Editing an antibody against phage baseplate assembly protein W

The target was phage baseplate assembly protein W from Plesiomonas shigelloides. Its site was a largely helical surface, with acidic side chains beside a nonpolar patch.

Target sequence: MFGMDARTGRTLRGFEQLASRLQQLFTTRQGSRYRRRAFGCHVPDYLGRNVSPDVALLIKADMFDAMADPANGITDFSPKRIELKPADAGFFVSIFGHYEGEYVEVKVHV

Starting antibody Fv: VH: QVQLVQSGAEVKKPGASVKVSCKAFGYTFTQYRIHWVRQAPGQGLEWVGWIHPQIDVTNYAQKFQGRVTMTRDTSISTAYMELSRLRSDDTAVYYCARGDNRDGALDIWGQGTMVTVSS VL: DIQMTQSPSSVSASVGDRVTIACRASESIGNYLNWYQQRPGKAPQLLIYAASNLQSGVPSRFSGSGSGTDFTLTINSLQPEDFATYYCQQSYSDPFTFGGGTKLEIK

Co-folded model of the target and the binder:
């Protein structure tokens, strides 16, 4: 991971920081963090289950909900489309949307 | 002001279909699921299903599978529920409601649409 | 499907009384339990979300408690406008399910 903490004034690649934040979000069960209990999502509840096309759509819906939830702090990205591909563990995720006025693809592994 | 406004009352014969609309105001329509809940006269509340307007994904209660279709038009911030092959026990008030992203609570409700199915 | 059982089905009480309504889930739902008030002829309105959180604009005489399978809605110092039917509802898993309702009648 090459992202830098923007709060300290260190040089940051804002897009790489977005990817890091989304990676963290989609791998964190809501309520599992001691100091940020509101942070997280329900996507980890699908890990270890067969991901049929119907289940993949439910996962996408949960991902959009998580990104829209103010408690998760994703305020600089407007997601429009999600693609899921199975992986040996979890799934590969491509999230398409607008970041600082630019249409981008953010890739994460859940 | 955040609100959901539904289409007017409908009277249908058995075997027909009904399509109820639900227009959203005052919030970003695509960011919240729209749920449909019905209430037969003198009865409790029954969940029909939801649609996620961002990605046009639906999930229906098993009882309604094959008879209900939920759609939306994001250009006019409107959700629709269509129920086919109506029968007399489909007579109910049909509500749309907004689902909260975190807890799934139905925090904003439409005024309801009475659908009467009579032979 | 998760069954939601409300009790009592009706209650008669006087203005100023404390009223408690119970809701039981057939399996653990964590804190994904919501309470609604429905006045005659009106749409339901959210009172309590996530078991114990008061919805914006709801008077502080309403409170919710519980987790897992057993939940309680309490109305302190009952007011005339509280005459309504109350529903619990789980949002833990699809299909969302409601309790059978509790009709609150004022003596």
């Amino acid at each position: 991971m090459f992202g830098m903490d923007a709060r300290t004034g260190r040089t940051l690649r804002g897009f790489e920081q977005l990817a890091s934040r989304l990676q963290q979000l989609f791998t964190t069960r809501q309520g599992s963090r001691y100091r940020r209990r509101a942070f997280g999502c329900h996507v980890p509840d699908y890990l270890g289950r067969n991901v049929s096309p119907d289940v993949a759509l439910l996962i996408k819906a949960d991902m959009f909900d998580a990104m829209a939830d103010p408690a998760n702090g994703i305020t600089d990205f407007s997601p429009k489309r999600i693609e899921l591909k199975p992986a040996d563990a979890g799934f590969f995720v491509s999230i398409f949307g607008h970041y600082e006025g630019e249409y981008v693809e953010v890739k994460v592994h859940v | 002001q955040v609100q959901l406004v539904q289409s007017g009352a409908e009277v249908k014969k058995p075997g027909a279909s009904v399509k109820v609309s639900c227009k959203a105001f005052g919030y970003t329509f695509t960011q919240y699921r729209i749920h449909w809940v019905r209430q037969a006269p003198g009865q409790g509340l029954e969940w029909v299903g939801w649609i996620h307007p961002q990605i046009d994904v639906t999930n229906y209660a098993q009882k309604f599978q094959g008879r209900v279709t939920m759609t939306r038009d994001t250009s006019i911030s409107t959700a629709y529920m269509e129920l086919s092959r109506l029968r007399s026990d489909d007579t109910a008030v049909y509500y749309c409601a907004r689902g909260d992203n975190r807890d799934g609570a139905l925090d904003i409700w439409g005024q309801g649409t009475m659908v009467t199915v009579s032979s | 499907d998760i069954q939601m059982t409300q009790s009592p089905s009706s209650v008669s009480a006087s203005v100023g009384d404390r009223v408690t309504i119970a809701c039981r889930a057939s399996e653990s739902i964590g804190n994904y339990l919501n309470w609604y008030q429905q006045r005659p002829g009106k749409a339901p309105q959210l009172l309590i979300y996530a078991a114990s959180n008061l919805q914006s604009g709801v008077p502080s005489r309403f409170s919710g408690s519980g987790s897992g399978t057993d939940f309680t809605l309490t109305i302190n110092s009952l007011q005339p406008e509280d005459f309504a039917t109350y529903y619990c509802q789980q949002s833990y898993s699809d299909p969302f399910t409601f309790g059978g309702g509790t009709k609150l009648e004022i003596k």

All structures and outcomes here came from computational prediction, and binding was never measured. Residues are numbered sequentially along each chain, without an antibody numbering scheme.

In the starting design, the first lead, heavy-chain R33 formed salt bridges with target D62 and D65, while CDR-H2 covered target L57, L58, A61 and F64. CDR-H3 reached target D69, and light-chain Y32 met target H42.

1. Heavy-chain W50F shrank a CDR-H2 aromatic that rested on target L58. The edit was computed to be unfavorable and was dropped. The mutant could not be placed reliably on the target, so one can only infer that the larger ring helped seat the loop.

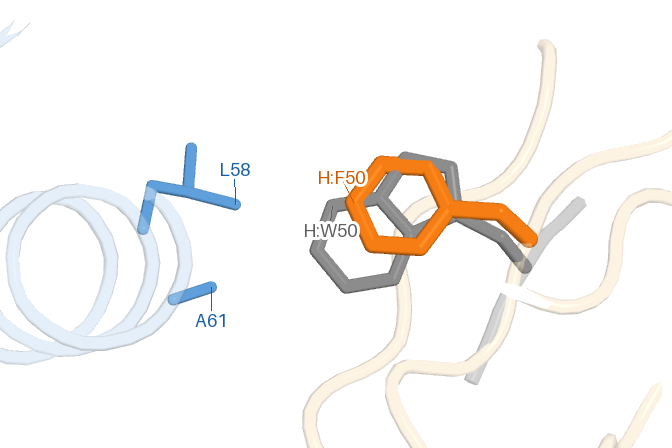
Heavy-chain W50F is shown near target L58 and A61, with the old side chain gray, the new one orange and target residues blue. Throughout, dashed lines are the polar contacts of just the one model drawn; the discussion ignores those that don't recur across predictions.

2. Heavy-chain Q54N/V57I/N101G/D103R altered CDR-H2 and CDR-H3. Q54 had touched target F64 and hydrogen-bonded to the target K80 backbone, V57 had met target L57, and N101 had lain against target D65 and D69; D103 had no regular partner. Computed to be unfavorable, the set was discarded. No dependable binding geometry emerged, and no single edit could be blamed.

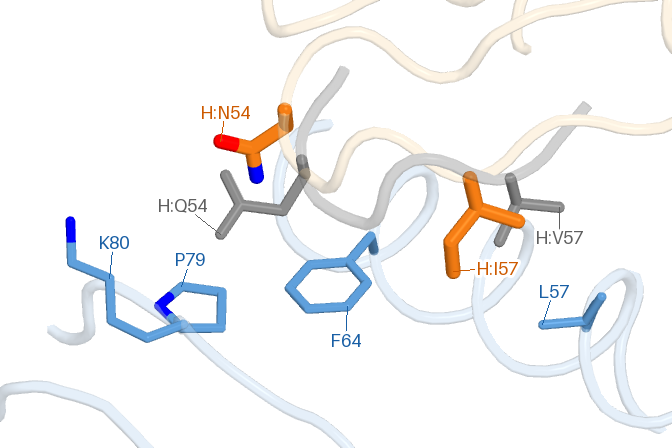
Heavy-chain Q54N/V57I is shown with target L57, F64, P79 and K80.

3. Heavy-chain N101G, now alone, removed the CDR-H3 side chain lying against target D65 and D69. This mutant was computed to be strongly favorable and became the current lead. Glycine only grazed target H42 and D65, but the backbone of heavy-chain R102 gained hydrogen bonds to target Q30 and H42. A small, flexible residue probably let the loop settle, a benefit apparently masked by the other edits in mutant 2.

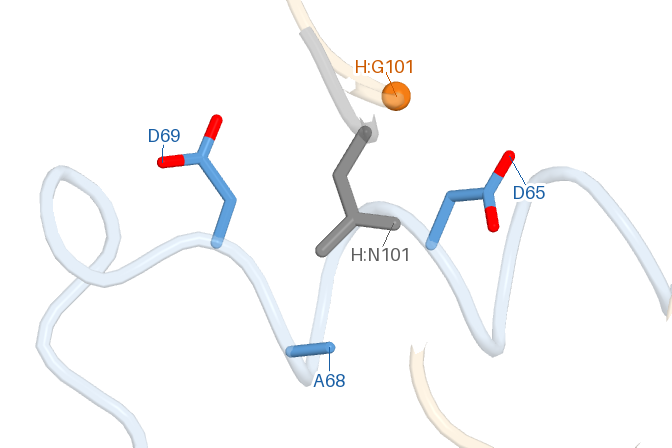
Heavy-chain N101G is shown with target D65, A68 and D69.

4. Heavy-chain Q31F changed a CDR-H1 residue touching target A68, and light-chain P95I changed a CDR-L3 residue without a lasting contact. The pair was computed to be favorable, and both were kept. Phenylalanine stayed on target A68, isoleucine found no partner, and heavy-chain Q54 gained a hydrogen bond to the target P79 backbone. Either nonpolar packing or altered loop shape could have helped.

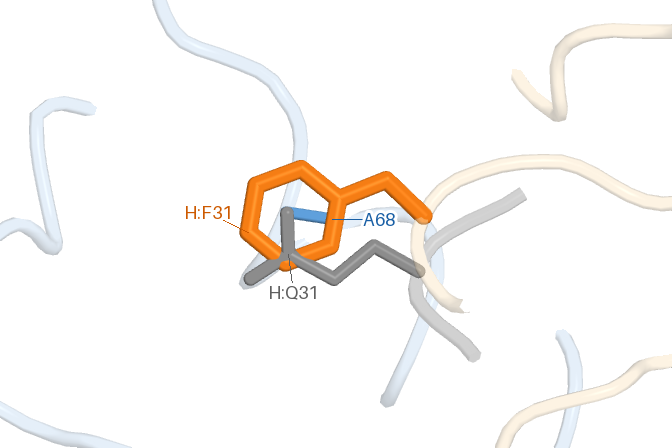
Heavy-chain Q31F is shown beside target A68.

5. Heavy-chain G101Y put a large ring on the glycine, whose backbone by now hydrogen-bonded to target H42. The result was computed to be unfavorable, so glycine stayed. Tyrosine lay against target C41, H42, D62, D65 and A66, hydrogen-bonding to D62 and the H42 backbone. However, heavy-chain R33 lost its salt bridge to target D62, and heavy-chain R102 its backbone bond to target H42. These losses may have outweighed the added packing.

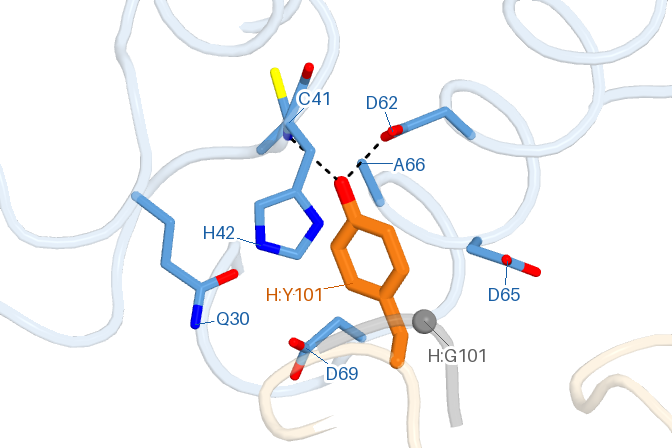
Heavy-chain G101Y is shown among target C41, H42, D62, D65 and A66.

6. Heavy-chain G101I replaced the same glycine, bonded to target H42, with a branched side chain. It was computed to be strongly unfavorable and was set aside. Isoleucine met target D65, A68 and D69, much like the original asparagine, and heavy-chain R102 lost its backbone bonds to target Q30 and H42. Branching close to the backbone plausibly prevented the loop shape that glycine allowed.

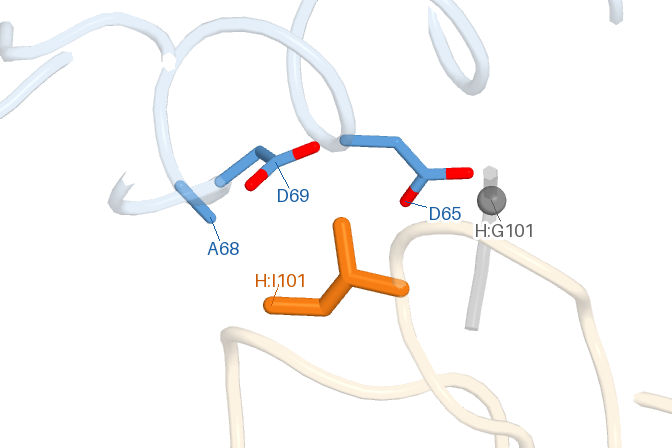
Heavy-chain G101I is shown with target D65, A68 and D69.

7. Heavy-chain G101A/R102I changed that glycine and its neighbor. Besides its backbone bonds to target Q30 and H42, the arginine had a hydrogen bond to the target A38 backbone and a salt bridge with target D69. The mutant was computed to be strongly unfavorable, and the current lead stood. Its placement was uncertain, though losing a positive charge beside an acidic surface was a plausible cost.

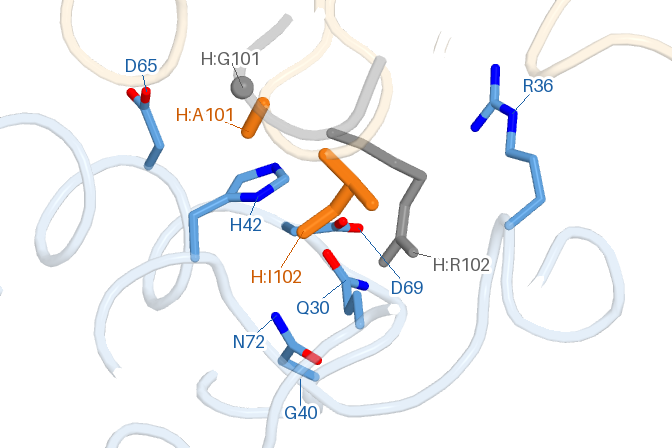
Heavy-chain G101A/R102I is shown with target Q30, H42, D65 and D69.

8. Heavy-chain I55L/G101V/R102H came with light-chain D94M. This changed the same CDR-H3 pair, plus heavy-chain I55, which touched target K60, A61 and F64, and light-chain D94, which touched target L58. The combination was computed to be strongly unfavorable and was dropped. No trustworthy complex was available to explain it, although the overlap with mutant 7 suggested a disturbed CDR-H3.

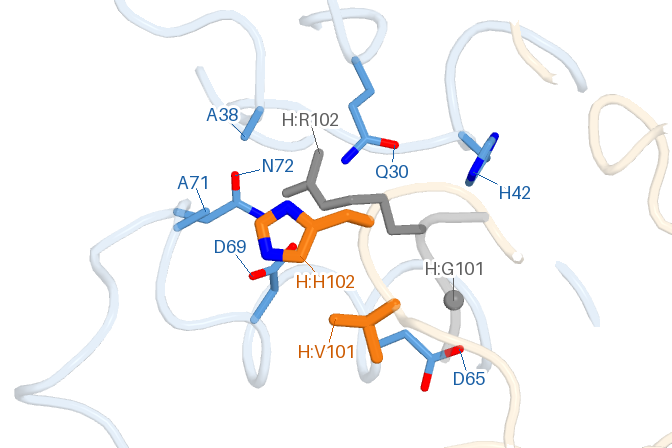
Heavy-chain G101V/R102H is shown with target Q30, A38, H42, D65 and D69.

9. Light-chain S93L enlarged a CDR-L3 residue that had no persistent target contact. Computed to be favorable, it entered the current lead. Leucine nestled against target D45, Y46 and R49, and its backbone hydrogen-bonded to Y46. Light-chain Y32 and Y92 gained hydrogen bonds to target H42 and R49, respectively, and heavy-chain W50 reached target A61. The longer nonpolar side chain probably filled unused space and steadied its neighbors.

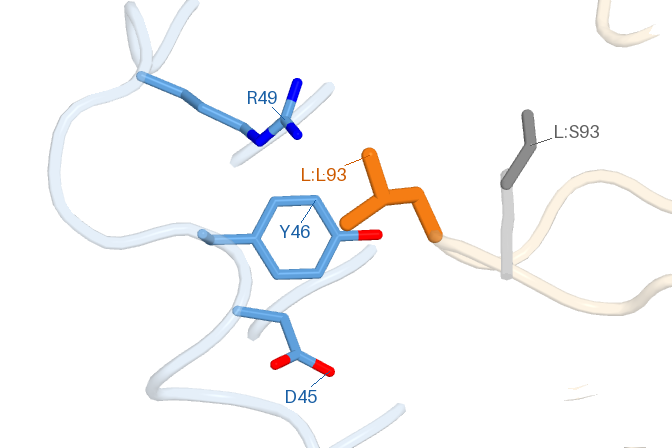
Light-chain S93L is shown with target D45, Y46 and R49, with the old binder overlaid on the new pose.

10. Heavy-chain D56G removed a CDR-H2 acid that made no consistent contact with the target. The effect was computed to be about neutral, and the edit was not adopted. Glycine likewise had no partner, which suggested a tolerant position, although light-chain Y92 lost its hydrogen bond to target R49.

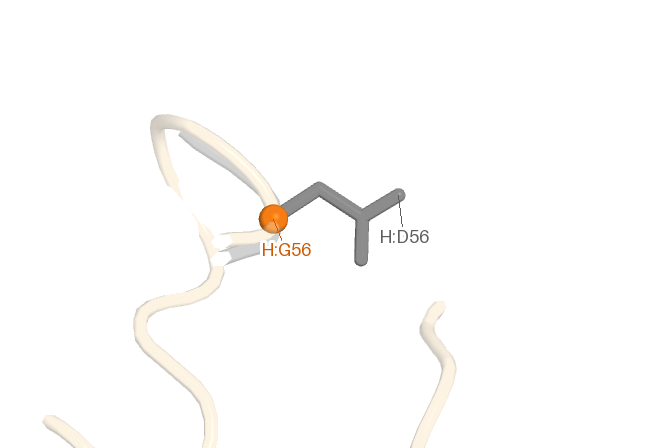
Heavy-chain D56G is shown with no target residue near enough to draw.

11. Heavy-chain F31I/D56G/G101Y/D103R spanned all three heavy-chain CDRs. F31 had rested on target A68, D56 had lacked a partner, G101 had bonded to target H42, and D103 had brushed target Q30 and H42. Together the edits were computed to be favorable, and all were carried forward. Isoleucine kept the target A68 contact, while the new glycine and arginine made no stable ones. Tyrosine packed as in mutant 5, but this time heavy-chain R33 retained its salt bridge to target D62. The accompanying edits may have let ring and bridge coexist, though none could be credited individually.

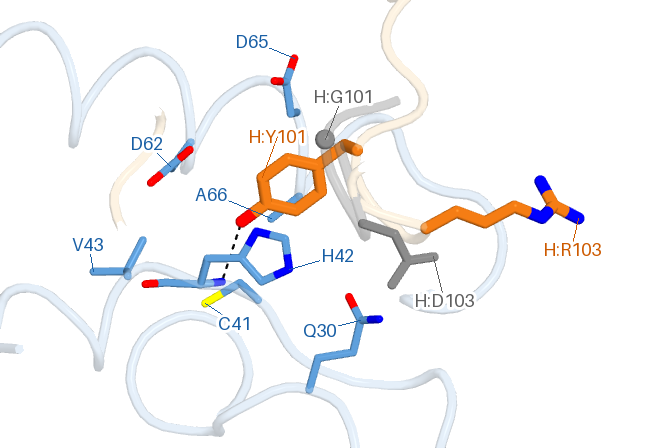
Heavy-chain G101Y/D103R is shown with target Q30, C41, H42, D62, D65 and A66.

12. Heavy-chain I31N/Y101G was combined with light-chain L93S/D94G. The isoleucine had touched target A68, and the tyrosine had spanned target C41, H42, D62, D65 and A66. The leucine had covered target D45, Y46 and R49, while the aspartate hydrogen-bonded to target Y46 and sat near the like-charged D62. This mutant was computed to be strongly unfavorable and was rejected. The antibody shifted, glycine barely reached the target, and both light-chain positions lost contact, though asparagine still met target A68. Removing packing from both chains was the likely cause.

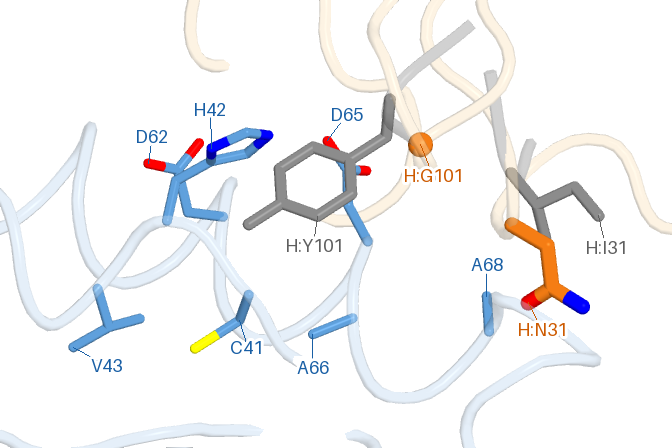
Heavy-chain I31N/Y101G is shown with target C41, H42, D62, D65 and A68.

13. Heavy-chain R33K and light-chain D94E each preserved charge. The arginine had bridged target D62 and D65, and the aspartate had bonded to target Y46. The pair was computed to be strongly unfavorable, leaving the current lead unchanged. Lysine paired only with target D65, while glutamate lost the hydrogen bond and approached both target acids. Heavy-chain Y101 also left target C41 and H42. Poorer charge pairing and added repulsion could each have contributed.

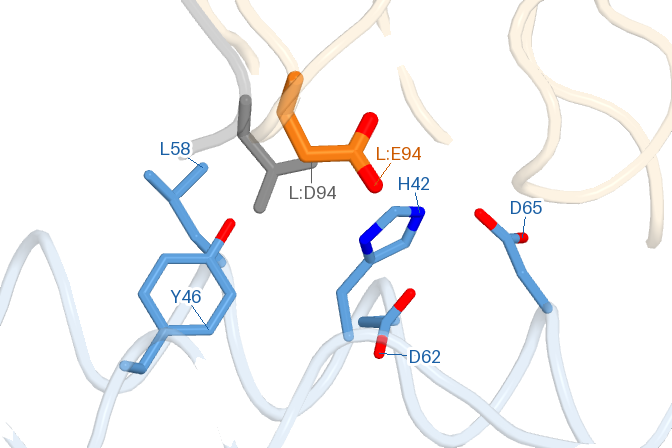
Light-chain D94E is shown with target H42, Y46, L58, D62 and D65.

14. Heavy-chain I31W/D100T/Y101I accompanied light-chain L93S. Heavy-chain I31 had touched target A68, D100 had no steady partner, and Y101 had reached from target H42 to the acidic helix; the leucine had covered the target Y46 patch. The set was computed to be strongly unfavorable and was not kept. Tryptophan only skimmed target D65 and A68, threonine and serine made no lasting contact, and isoleucine lay on target D65, A68 and D69. Loss of the tyrosine and leucine packing seemed a likely contributor.

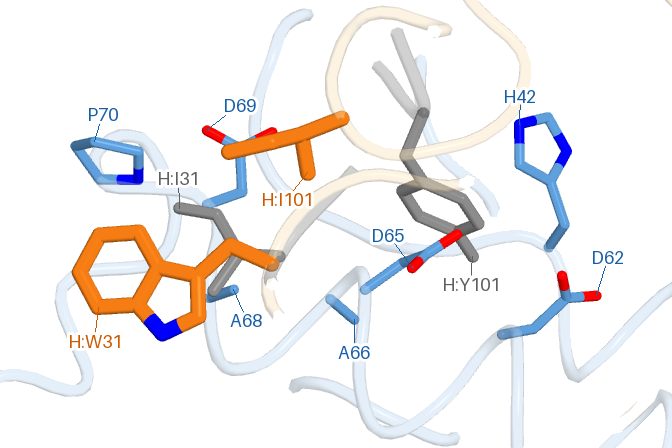
Heavy-chain I31W/Y101I is shown with target H42, D62, D65, A68 and D69.

15. Heavy-chain Y101I and light-chain L93S were next made by themselves, replacing the residues on the target H42 and Y46 patches. They too were computed to be strongly unfavorable and were discarded. Isoleucine touched only target D65 and D69, and serine disengaged. Hydrogen bonds from heavy-chain R102 to target Q30 and from light-chain Y32 to target D45 disappeared. This pair thus sufficed for a large predicted loss, probably by loosening both loops.

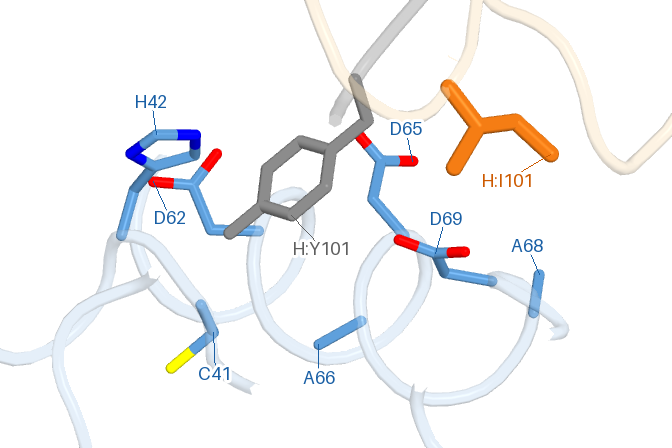
Heavy-chain Y101I is shown with target C41, H42, D62, D65 and D69.

16. Heavy-chain I31N made the residue on target A68 polar. The change was computed to be essentially neutral, so isoleucine remained. Asparagine kept the same contact, suggesting that this position did not need a nonpolar side chain and that the other edits drove the loss in mutant 12.

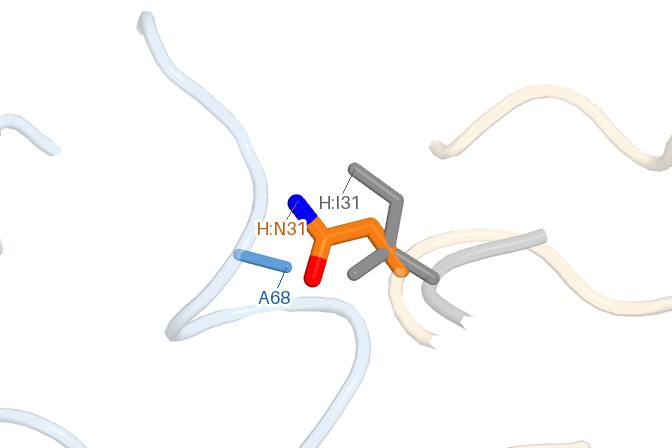
Heavy-chain I31N is shown beside target A68.

The best design was mutant 11, carrying heavy-chain Q31I/D56G/N101Y/D103R and light-chain S93L/P95I relative to the start. It was computed to be far more favorable than the starting antibody, with a confidently predicted interface.

Final sequence: VH: QVQLVQSGAEVKKPGASVKVSCKAFGYTFTIYRIHWVRQAPGQGLEWVGWIHPQIGVTNYAQKFQGRVTMTRDTSISTAYMELSRLRSDDTAVYYCARGDYRRGALDIWGQGTMVTVSS VL: DIQMTQSPSSVSASVGDRVTIACRASESIGNYLNWYQQRPGKAPQLLIYAASNLQSGVPSRFSGSGSGTDFTLTINSLQPEDFATYYCQQSYLDIFTFGGGTKLEIK

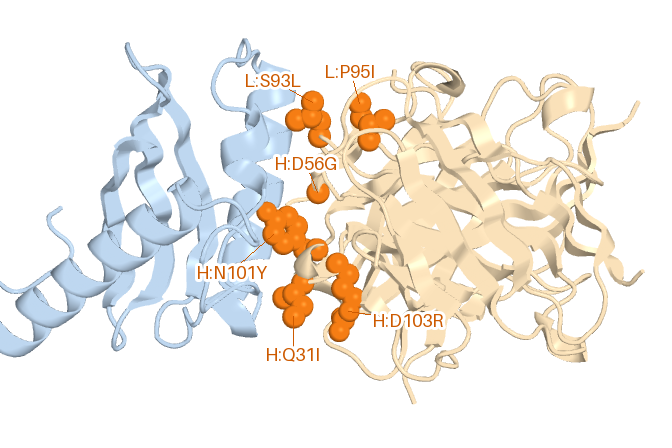
The whole final complex is shown with the target pale blue, the binder pale orange and side chains that differ from the start as orange spheres.

For this target, the predictions favored arginine at heavy-chain 33, paired with target D62 and D65, and tryptophan at heavy-chain 50, within a CDR-H2 covering the nonpolar patch. Leucine suited light-chain 93, against target D45, Y46 and R49. Heavy-chain 101 favored glycine for apparent flexibility, or tyrosine for packing when the salt bridge to target D62 survived. The best design also kept heavy-chain R102 and light-chain D94, although their replacements were tested only in combinations, while heavy-chain 31 and 56 appeared tolerant. The predictions argued against isoleucine at heavy-chain 101, against stripping the packing from CDR-H3 and CDR-L3 together, and against changes that left target D62 without its positive partner.